Researcher: The surface this nanobody covers is a helical face of its target, a four helix bundle protein, where hydrophobic side chains lie among charged ones.

Target: MEQRFHENLKIKMDEFVHLVYRISKNFPKDELYGVTSQLRRSALSVILNYIEGYARIKSKVYRNFLEISYGSLKEAKYLLHFSLKENYLIDLLRNKNRNENFRFLAKNLIEF

Starting nanobody: QVKLQESGGGLVQPGGSLRLSCASSVPISRLNFMGWYRQAPGKQRELVAGILAFGRTMYADSVKGRFTISRDDAKNTVFLQMNSLTTEDTAVYYCNASIFRGGDQYEYWGQGTQVTVSS

Modelled complex:
Amino acid sequence: MEQRFHENLKIKMDEFVHLVYRISKNFPKDELYGVTSQLRRSALSVILNYIEGYARIKSKVYRNFLEISYGSLKEAKYLLHFSLKENYLIDLLRNKNRNENFRFLAKNLIEF
Amino acid sequence: QVKLQESGGGLVQPGGSLRLSCASSVPISRLNFMGWYRQAPGKQRELVAGILAFGRTMYADSVKGRFTISRDDAKNTVFLQMNSLTTEDTAVYYCNASIFRGGDQYEYWGQGTQVTVSS
């Protein structure tokens, strides 16, 4: 049970990161070291800190890493929202899988 | 393998300061985490401070505002500046680092350096 949950969550985080990279390829070049960079770093931090926390699950410190993972997810969500408002994400409303991915990740990071 | 060497521990009076160093055998830029844990007698090892991938720092609540973690990439060294020390900071301080290789996480520990805060 715990191993299946961990693997499923990790897969969803990996899918999220790849989605962020795919959609940010078309961001304005002016944002390469701005929003594009920040969004990609925050998305990577979701999975990197999750893996770090899981690797340390037998110690109290795992929660610190999971808190950073969750904070990074909230940062990425804001940057995606900002990017939608700036019209960087032309097809965002057509991709409901992104919204489902956010809800799944947020719920499980909070409960984990 | 990543080798970690701590230095800078010692005896200090309450209110004093110490600076711990941890030298890494590999560039810090290759590490996902590098930081400090401590363990007092009879207690569990606890996180003190760390630097994450992309430069974000983390601190235990008990040390926020008193301790500062920093890095010198040219020296492959992470520092912990410890100010306003109290007897509750007495512990062995361990350097800890992690690296990702092939999607797996590997963790490394130093030997520890004693910090003693007493009158």
């Amino acid at each position: 049970m715990e191993q299946r949950f961990h693997e499923n969550l990790k897969i969803k985080m990996d899918e999220f990161v790849h989605l962020v990279y795919r959609i940010s390829k078309n961001f304005p070049k002016d944002e390469l070291y701005g929003v594009t960079s920040q969004l990609r770093r925050s998305a990577l931090s979701v999975i990197l800190n999750y893996i770090e926390g899981y690797a340390r699950i037998k110690s109290k410190v795992y929660r610190n890493f999971l808190e950073i993972s969750y904070g990074s997810l909230k940062e990425a969500k804001y940057l995606l929202h900002f990017s939608l408002k700036e019209n960087y994400l032309i097809d965002l409303l057509r991709n409901k899988n992104r919204n489902e991915n956010f809800r799944f990740l947020a719920k499980n990071l909070i409960e984990f | 393998q990543v080798k970690l060497q701590e230095s800078g521990g010692g005896l200090v009076q309450p209110g004093g300061s110490l600076r711990l160093s941890c030298a890494s055998s590999v560039p810090i830029s290759r590490l996902n985490f590098m930081g400090w844990y401590r363990q007092a007698p009879g207690k569990q090892r606890e996180l003190v401070a760390g630097i994450l991938a992309f430069g974000r720092t983390m601190y235990a609540d008990s040390v926020k505002g008193r301790f500062t973690i920093s890095r010198d990439d040219a020296k492959n060294t992470v520092f912990l500046q410890m100010n306003s020390l109290t007897t509750e900071d007495t512990a062995v301080y361990y350097c800890n680092a992690s690296i990702f290789r092939g999607g797996d996480q590997y963790e490394y520990w130093g030997q520890g350096t004693q910090v003693t805060v007493s009158s």

Modeller: All structures and outcomes here are computed, not measured. Numbering is sequential along each chain, with no antibody scheme. Every change is in the binder, and each mutant is compared with the reference, the best design so far.

Researcher: In CDR2, Phe54 lies against target Arg41, Leu44 and Leu48, while binder Arg56 touches target Ile68 and pairs with Glu75. In CDR3, Phe100 rests on target Leu48 and Ile51. What is the expected affinity change for Phe54→Tyr, Arg56→Gln and Phe100→Leu?

Modeller: A predicted increase, so this becomes the reference. Tyr54 loses target Leu48, Gln56 trades the salt bridge for a hydrogen bond to target Ser45, and Leu100 keeps its predecessor's partners. No single change can take the credit.

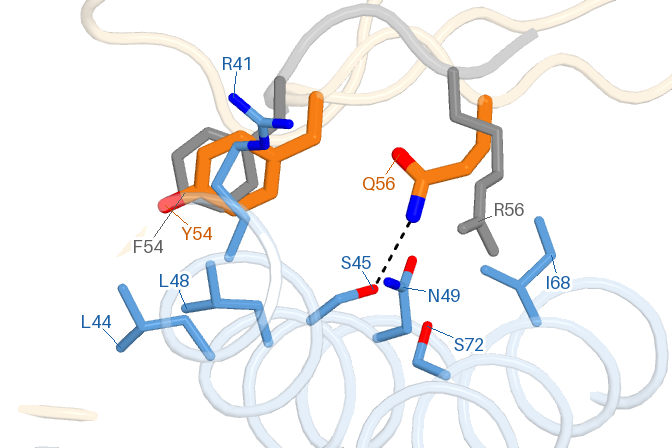
Phe54→Tyr and Arg56→Gln near target Arg41, Ser45 and Ile68, with old side chains gray, new ones orange and target residues blue. Throughout, dashed lines are the polar contacts of just the one model drawn; the text counts only contacts that most of the models share.

Researcher: Tyr54 touches target Arg41 and Leu44, Gly103 grazes target Lys10 and Ile51, and Gln105 hydrogen-bonds to target Glu52 and touches Ala55. Could Tyr54→Asp, Gly103→Met and Gln105→Glu boost binding?

Modeller: No, predicted binding falls sharply, and no reliable pose emerges. Glu105 would face the like-charged target Glu52, and Asp54 gives up an aromatic ring. Either could hurt.

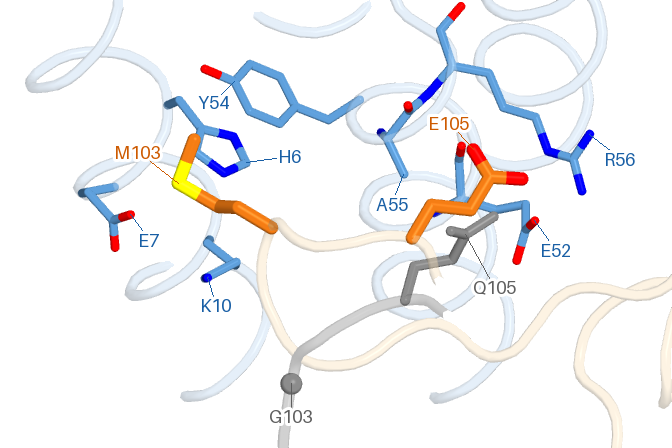
Gln105→Glu and Gly103→Met overlaid on the earlier pose, near target Lys10 and Glu52.

Researcher: Leu52 sits against target Phe65 and Ile68, and Ser98 hydrogen-bonds to target Glu52. How would Leu52→Met, Ser98→Ala and Gly103→Arg change the interaction?

Modeller: They are predicted to weaken it greatly, leaving the placement uncertain. Alanine lacks serine's bonding hydroxyl, and Arg103 might repel target Lys10.

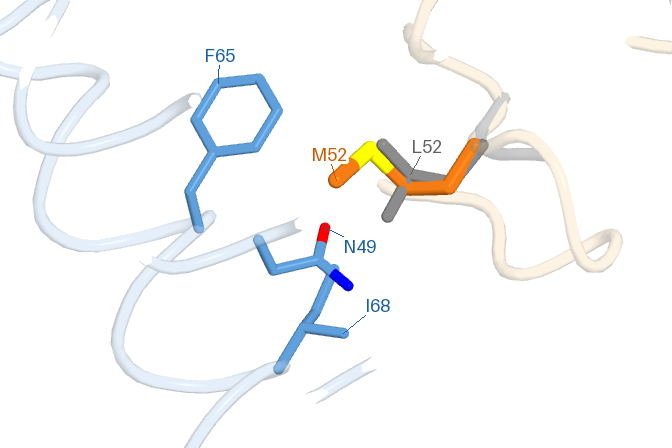
Leu52→Met overlaid on the earlier pose, near target Phe65 and Ile68.

Researcher: Leu100 contacts target Leu48 and Ile51. What affinity change is expected from Leu100→Val?

Modeller: None to speak of in the prediction, so leucine stays. Valine keeps those partners and adds target Glu52, suggesting a smaller hydrophobic side chain suffices. Elsewhere, Gly103's backbone bonds to target Lys10, while losses include Gln56's bond to target Ser45.

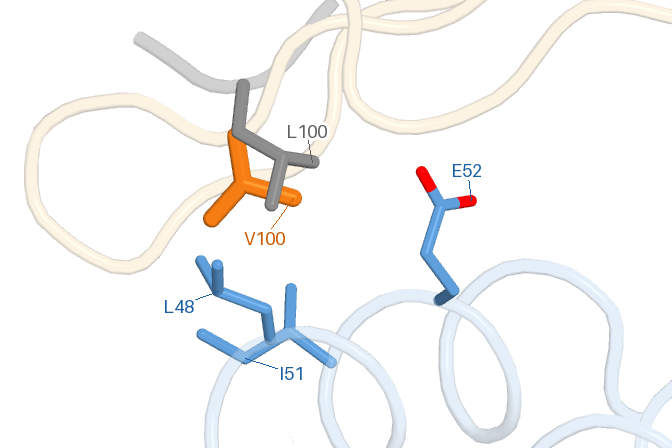
Leu100→Val beside target Leu48, Ile51 and Glu52.

Researcher: Thr57 brushes target Ile68, Gln105 bonds to target Glu52, and Glu107 forms a salt bridge with target Arg56. Could Thr57→Ser, Gln105→Ile and Glu107→Thr improve binding?

Modeller: No, modelled binding is much weaker, with no dependable pose. Removing the hydrogen bond and the salt bridge together may leave CDR3 poorly anchored.

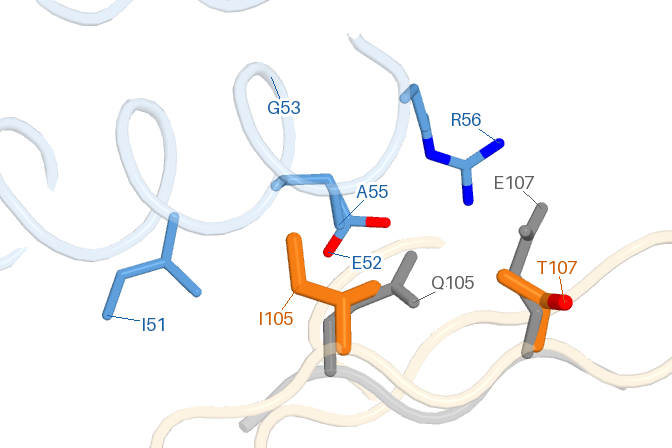
Gln105→Ile and Glu107→Thr overlaid on the earlier pose, near target Glu52 and Arg56.

Researcher: Asn32 in CDR1, Ser98 and Gln105 all hydrogen-bond to target Glu52. How would Asn32→Met, Ser98→Arg and Gln105→Lys affect the interaction?

Modeller: The prediction is a severe weakening, without a settled pose. Positive charge looks attractive beside a glutamate, but arginine may not fit serine's space, and methionine cannot replace asparagine's hydrogen bond.

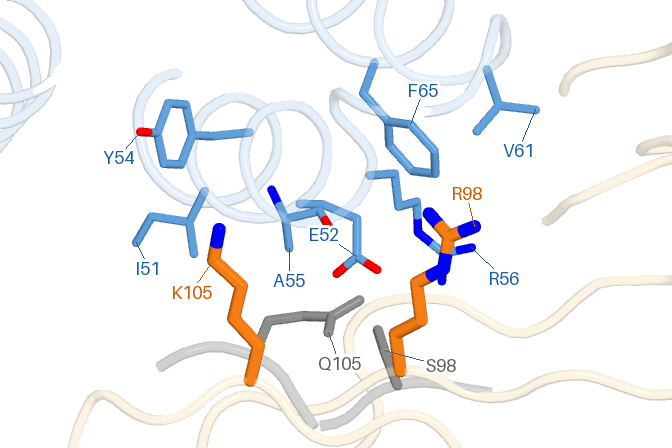
Gln105→Lys and Ser98→Arg overlaid on the earlier pose, near target Glu52 and Arg56.

Researcher: Tyr54, Gln105 and Glu107 meet target Arg41, Glu52 and Arg56 respectively. What is the expected affinity change for Tyr54→Trp, Gln105→Leu and Glu107→Pro?

Modeller: A large predicted decrease, and the binder finds no convincing position. CDR3 loses polar partners for the target's charges, while proline may distort the backbone. Tryptophan's own effect cannot be separated out.

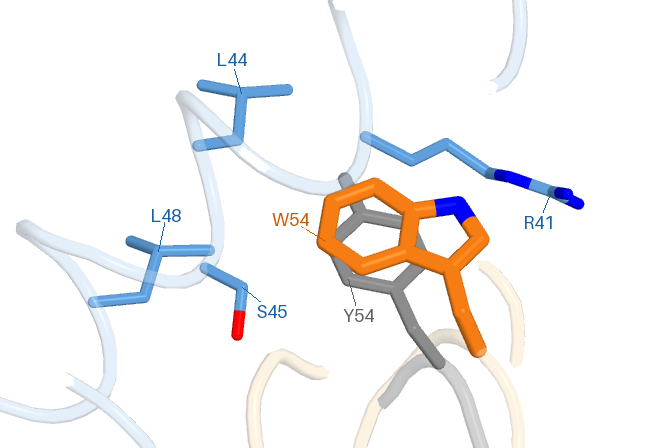
Tyr54→Trp beside target Arg41, Leu44 and Leu48.

Researcher: Could Asn32→His and Gln105→Asn, replacing side chains that bond to target Glu52, boost binding?

Modeller: No, predicted binding drops steeply, and the pose is unreliable. Both replacements can donate hydrogen bonds, so reach and geometry probably matter as well as polarity.

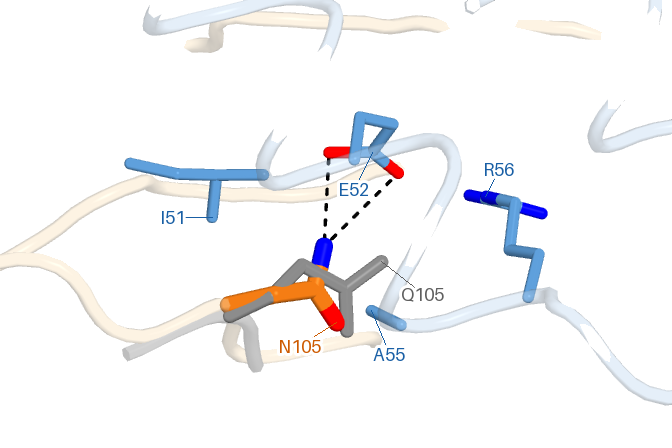
Gln105→Asn beside target Glu52 and Ala55.

Researcher: Phe33 lies against target Arg56 and Phe65, Met58 against target Asn64 and Phe65, and Glu107 pairs with target Arg56. How would Phe33→Gln, Met58→Tyr and Glu107→Asp change the interaction?

Modeller: They are expected to weaken it badly, and no clear pose results. The hydrophobic cover over target Phe65 is probably disturbed, and aspartate may be too short for the salt bridge.

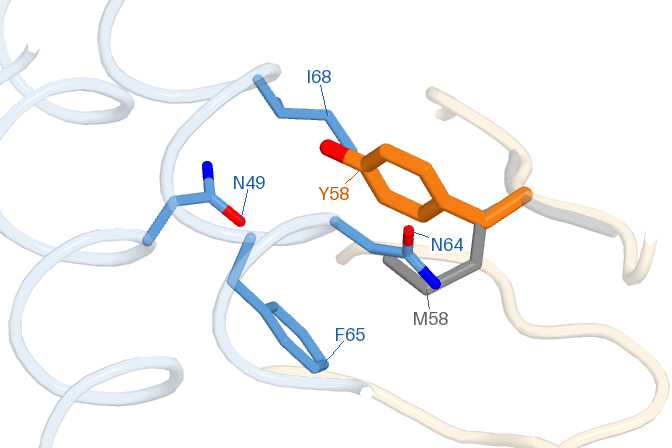
Met58→Tyr overlaid on the earlier pose, near target Asn64, Phe65 and Ile68.

Researcher: Leu52 covers target Phe65 and Ile68, and Leu100 covers target Leu48 and Ile51. What affinity change is expected from Leu52→Ile with Leu100→Ala?

Modeller: A predicted decrease. Ile52 loses target Phe65, Ala100 only skims target Leu48, and Gln56's bond to target Ser45 goes. Gly103 gains a backbone bond to target Lys10, but that apparently cannot offset the thinner packing.

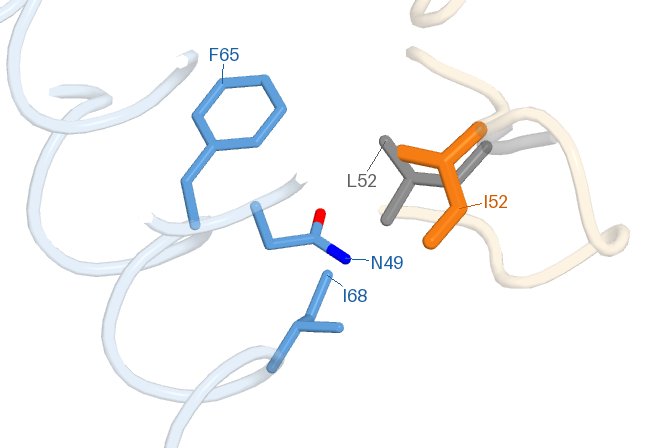
Leu52→Ile beside target Phe65 and Ile68.

Researcher: Asn96 hydrogen-bonds to target Arg56. Could Asn96→Asp strengthen binding?

Modeller: No, predicted binding stays level, so asparagine remains. Asp96 forms a salt bridge, but Glu107 packs less against the same arginine. The cost of taking a charge out of water may also cancel the gain.

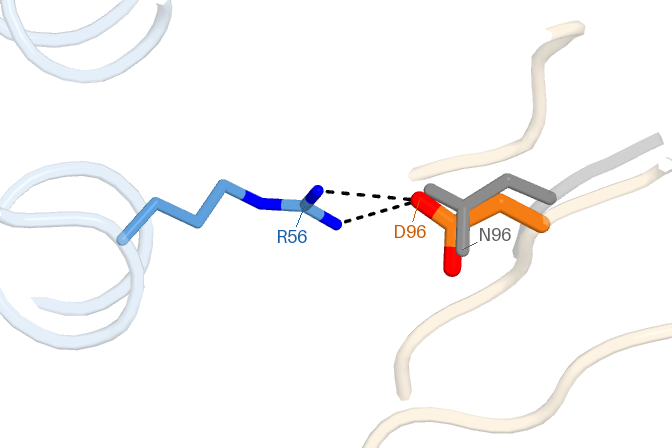
Asn96→Asp beside target Arg56.

Researcher: Asn32 bonds to target Glu52, Phe33 touches target Arg56 and Phe65, and Tyr54 touches target Arg41 and Leu44. How would Asn32→Ser, Phe33→Leu and Tyr54→Gln alter the interaction?

Modeller: It is modelled as far weaker, with no trustworthy pose. The mutant gives up broad aromatic surfaces, and serine may not reach the glutamate.

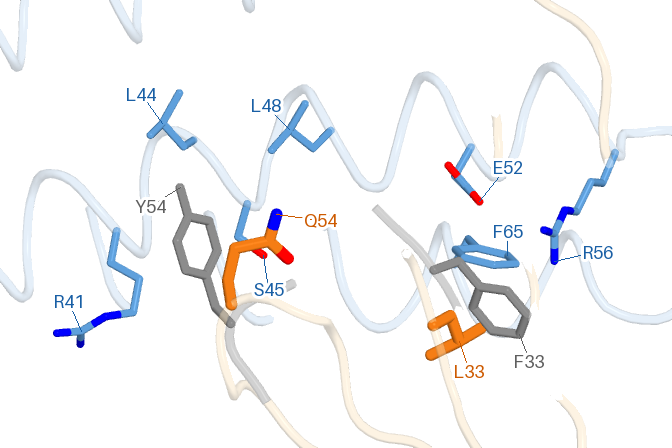
Tyr54→Gln and Phe33→Leu near target Arg41, Leu44 and Phe65.

Researcher: Take those same aromatic residues, plus Thr57 at the fringe of target Ile68. What is the expected affinity change for Phe33→Ala, Tyr54→Asp and Thr57→Ile?

Modeller: A large predicted decrease, again without a credible pose. Losing the rings probably uncovers target Phe65 and Leu44, though the individual effects are unknown.

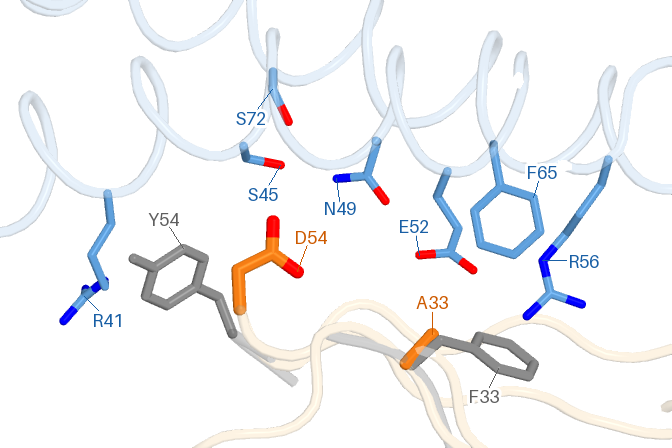
Tyr54→Asp and Phe33→Ala overlaid on the earlier pose, near target Arg41 and Phe65.

Researcher: Gln105 bonds to target Glu52 and rests against Ala55. Could Gln105→Arg boost binding?

Modeller: Yes, predicted binding improves, making this the reference. Arg105 forms a salt bridge with target Glu52, and Asn32 and Phe33 now pack against that glutamate too. These gains seem to outweigh the nearby like charge of target Arg56, the loss of Glu107's bridge to it, and Leu100's lost contact with target Leu48.

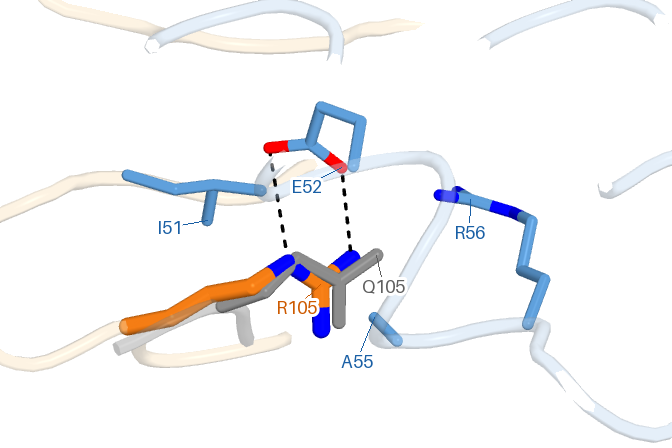
Gln105→Arg beside target Glu52, Ala55 and Arg56.

Researcher: Tyr54 now touches target Arg41, Leu44 and Ser45. How would Tyr54→Phe change the interaction?

Modeller: It is predicted to make little difference, so the reference stands. Phe54 adds target Leu48, while Leu52 loses target Asn49. The hydroxyl appears dispensable.

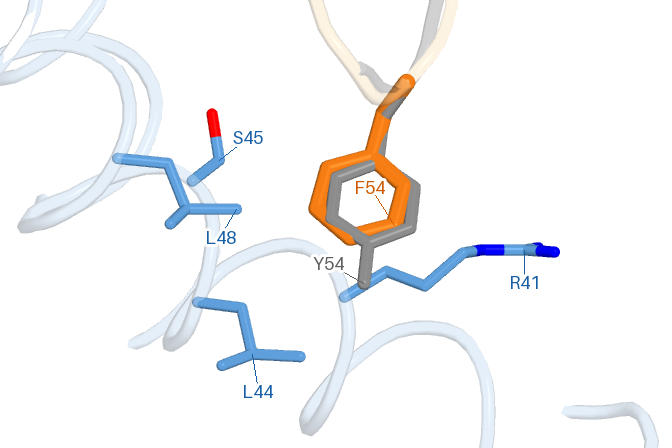
Tyr54→Phe beside target Arg41, Leu44, Ser45 and Leu48.

Researcher: Gln56 bonds to target Ser45 and touches Ile68. What affinity change is expected from Gln56→Arg together with Tyr54→Phe, next to target Arg41 and Leu44?

Modeller: A predicted increase, and this becomes the reference. Binder Arg56 keeps only target Ile68, both positions lose target Ser45, and Ala53 gains target Leu48, while some packing elsewhere is lost. Tyr54→Phe alone is neutral, which points to the arginine or the pairing. The contacts do not explain the gain, as the original salt bridge to target Glu75 does not return.

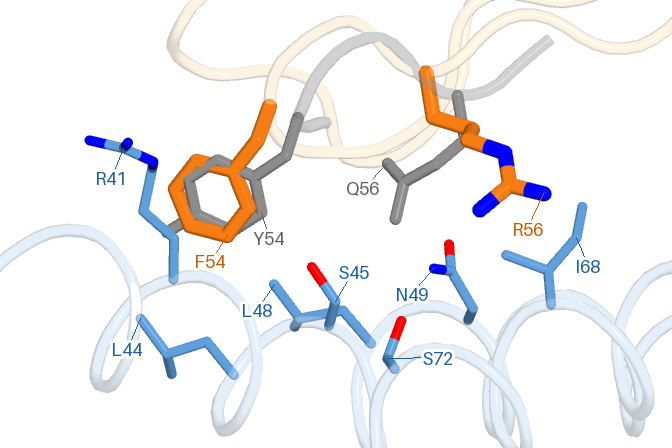
Tyr54→Phe and Gln56→Arg near target Arg41, Leu44 and Ile68.

Researcher: Which design is best overall?

Modeller: That last mutant, predicted to bind far better than the start. With positions 54 and 56 restored, it differs only by Phe100→Leu and Gln105→Arg.

Final nanobody: QVKLQESGGGLVQPGGSLRLSCASSVPISRLNFMGWYRQAPGKQRELVAGILAFGRTMYADSVKGRFTISRDDAKNTVFLQMNSLTTEDTAVYYCNASILRGGDRYEYWGQGTQVTVSS

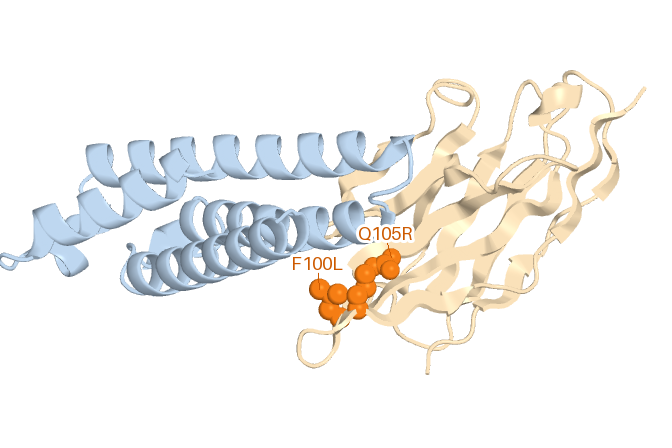
The whole final complex, with the target pale blue, the binder pale orange and side chains that differ from the start as orange spheres.

Researcher: What does this target want from a binder?

Modeller: The predictions favor surrounding target Glu52 with well-placed hydrogen-bond donors: Asn32, Ser98 and the long, positive Arg105. They favor hydrophobic cover from Phe33, Leu52 and Met58 over target Phe65 and Ile68, with binder Arg56 alongside. Position 54 suits phenylalanine or tyrosine against target Arg41 and Leu44, and position 100 suits leucine or valine against target Ile51. Framework Tyr37 bonds to target Arg56, where an added salt bridge brings no predicted gain.

They disfavor stripping aromatic rings, thinning the hydrophobic packing, or replacing several polar contacts around target Glu52 and Arg56 at once. Those warnings come from combined changes, so they apply more firmly to regions than to single substitutions.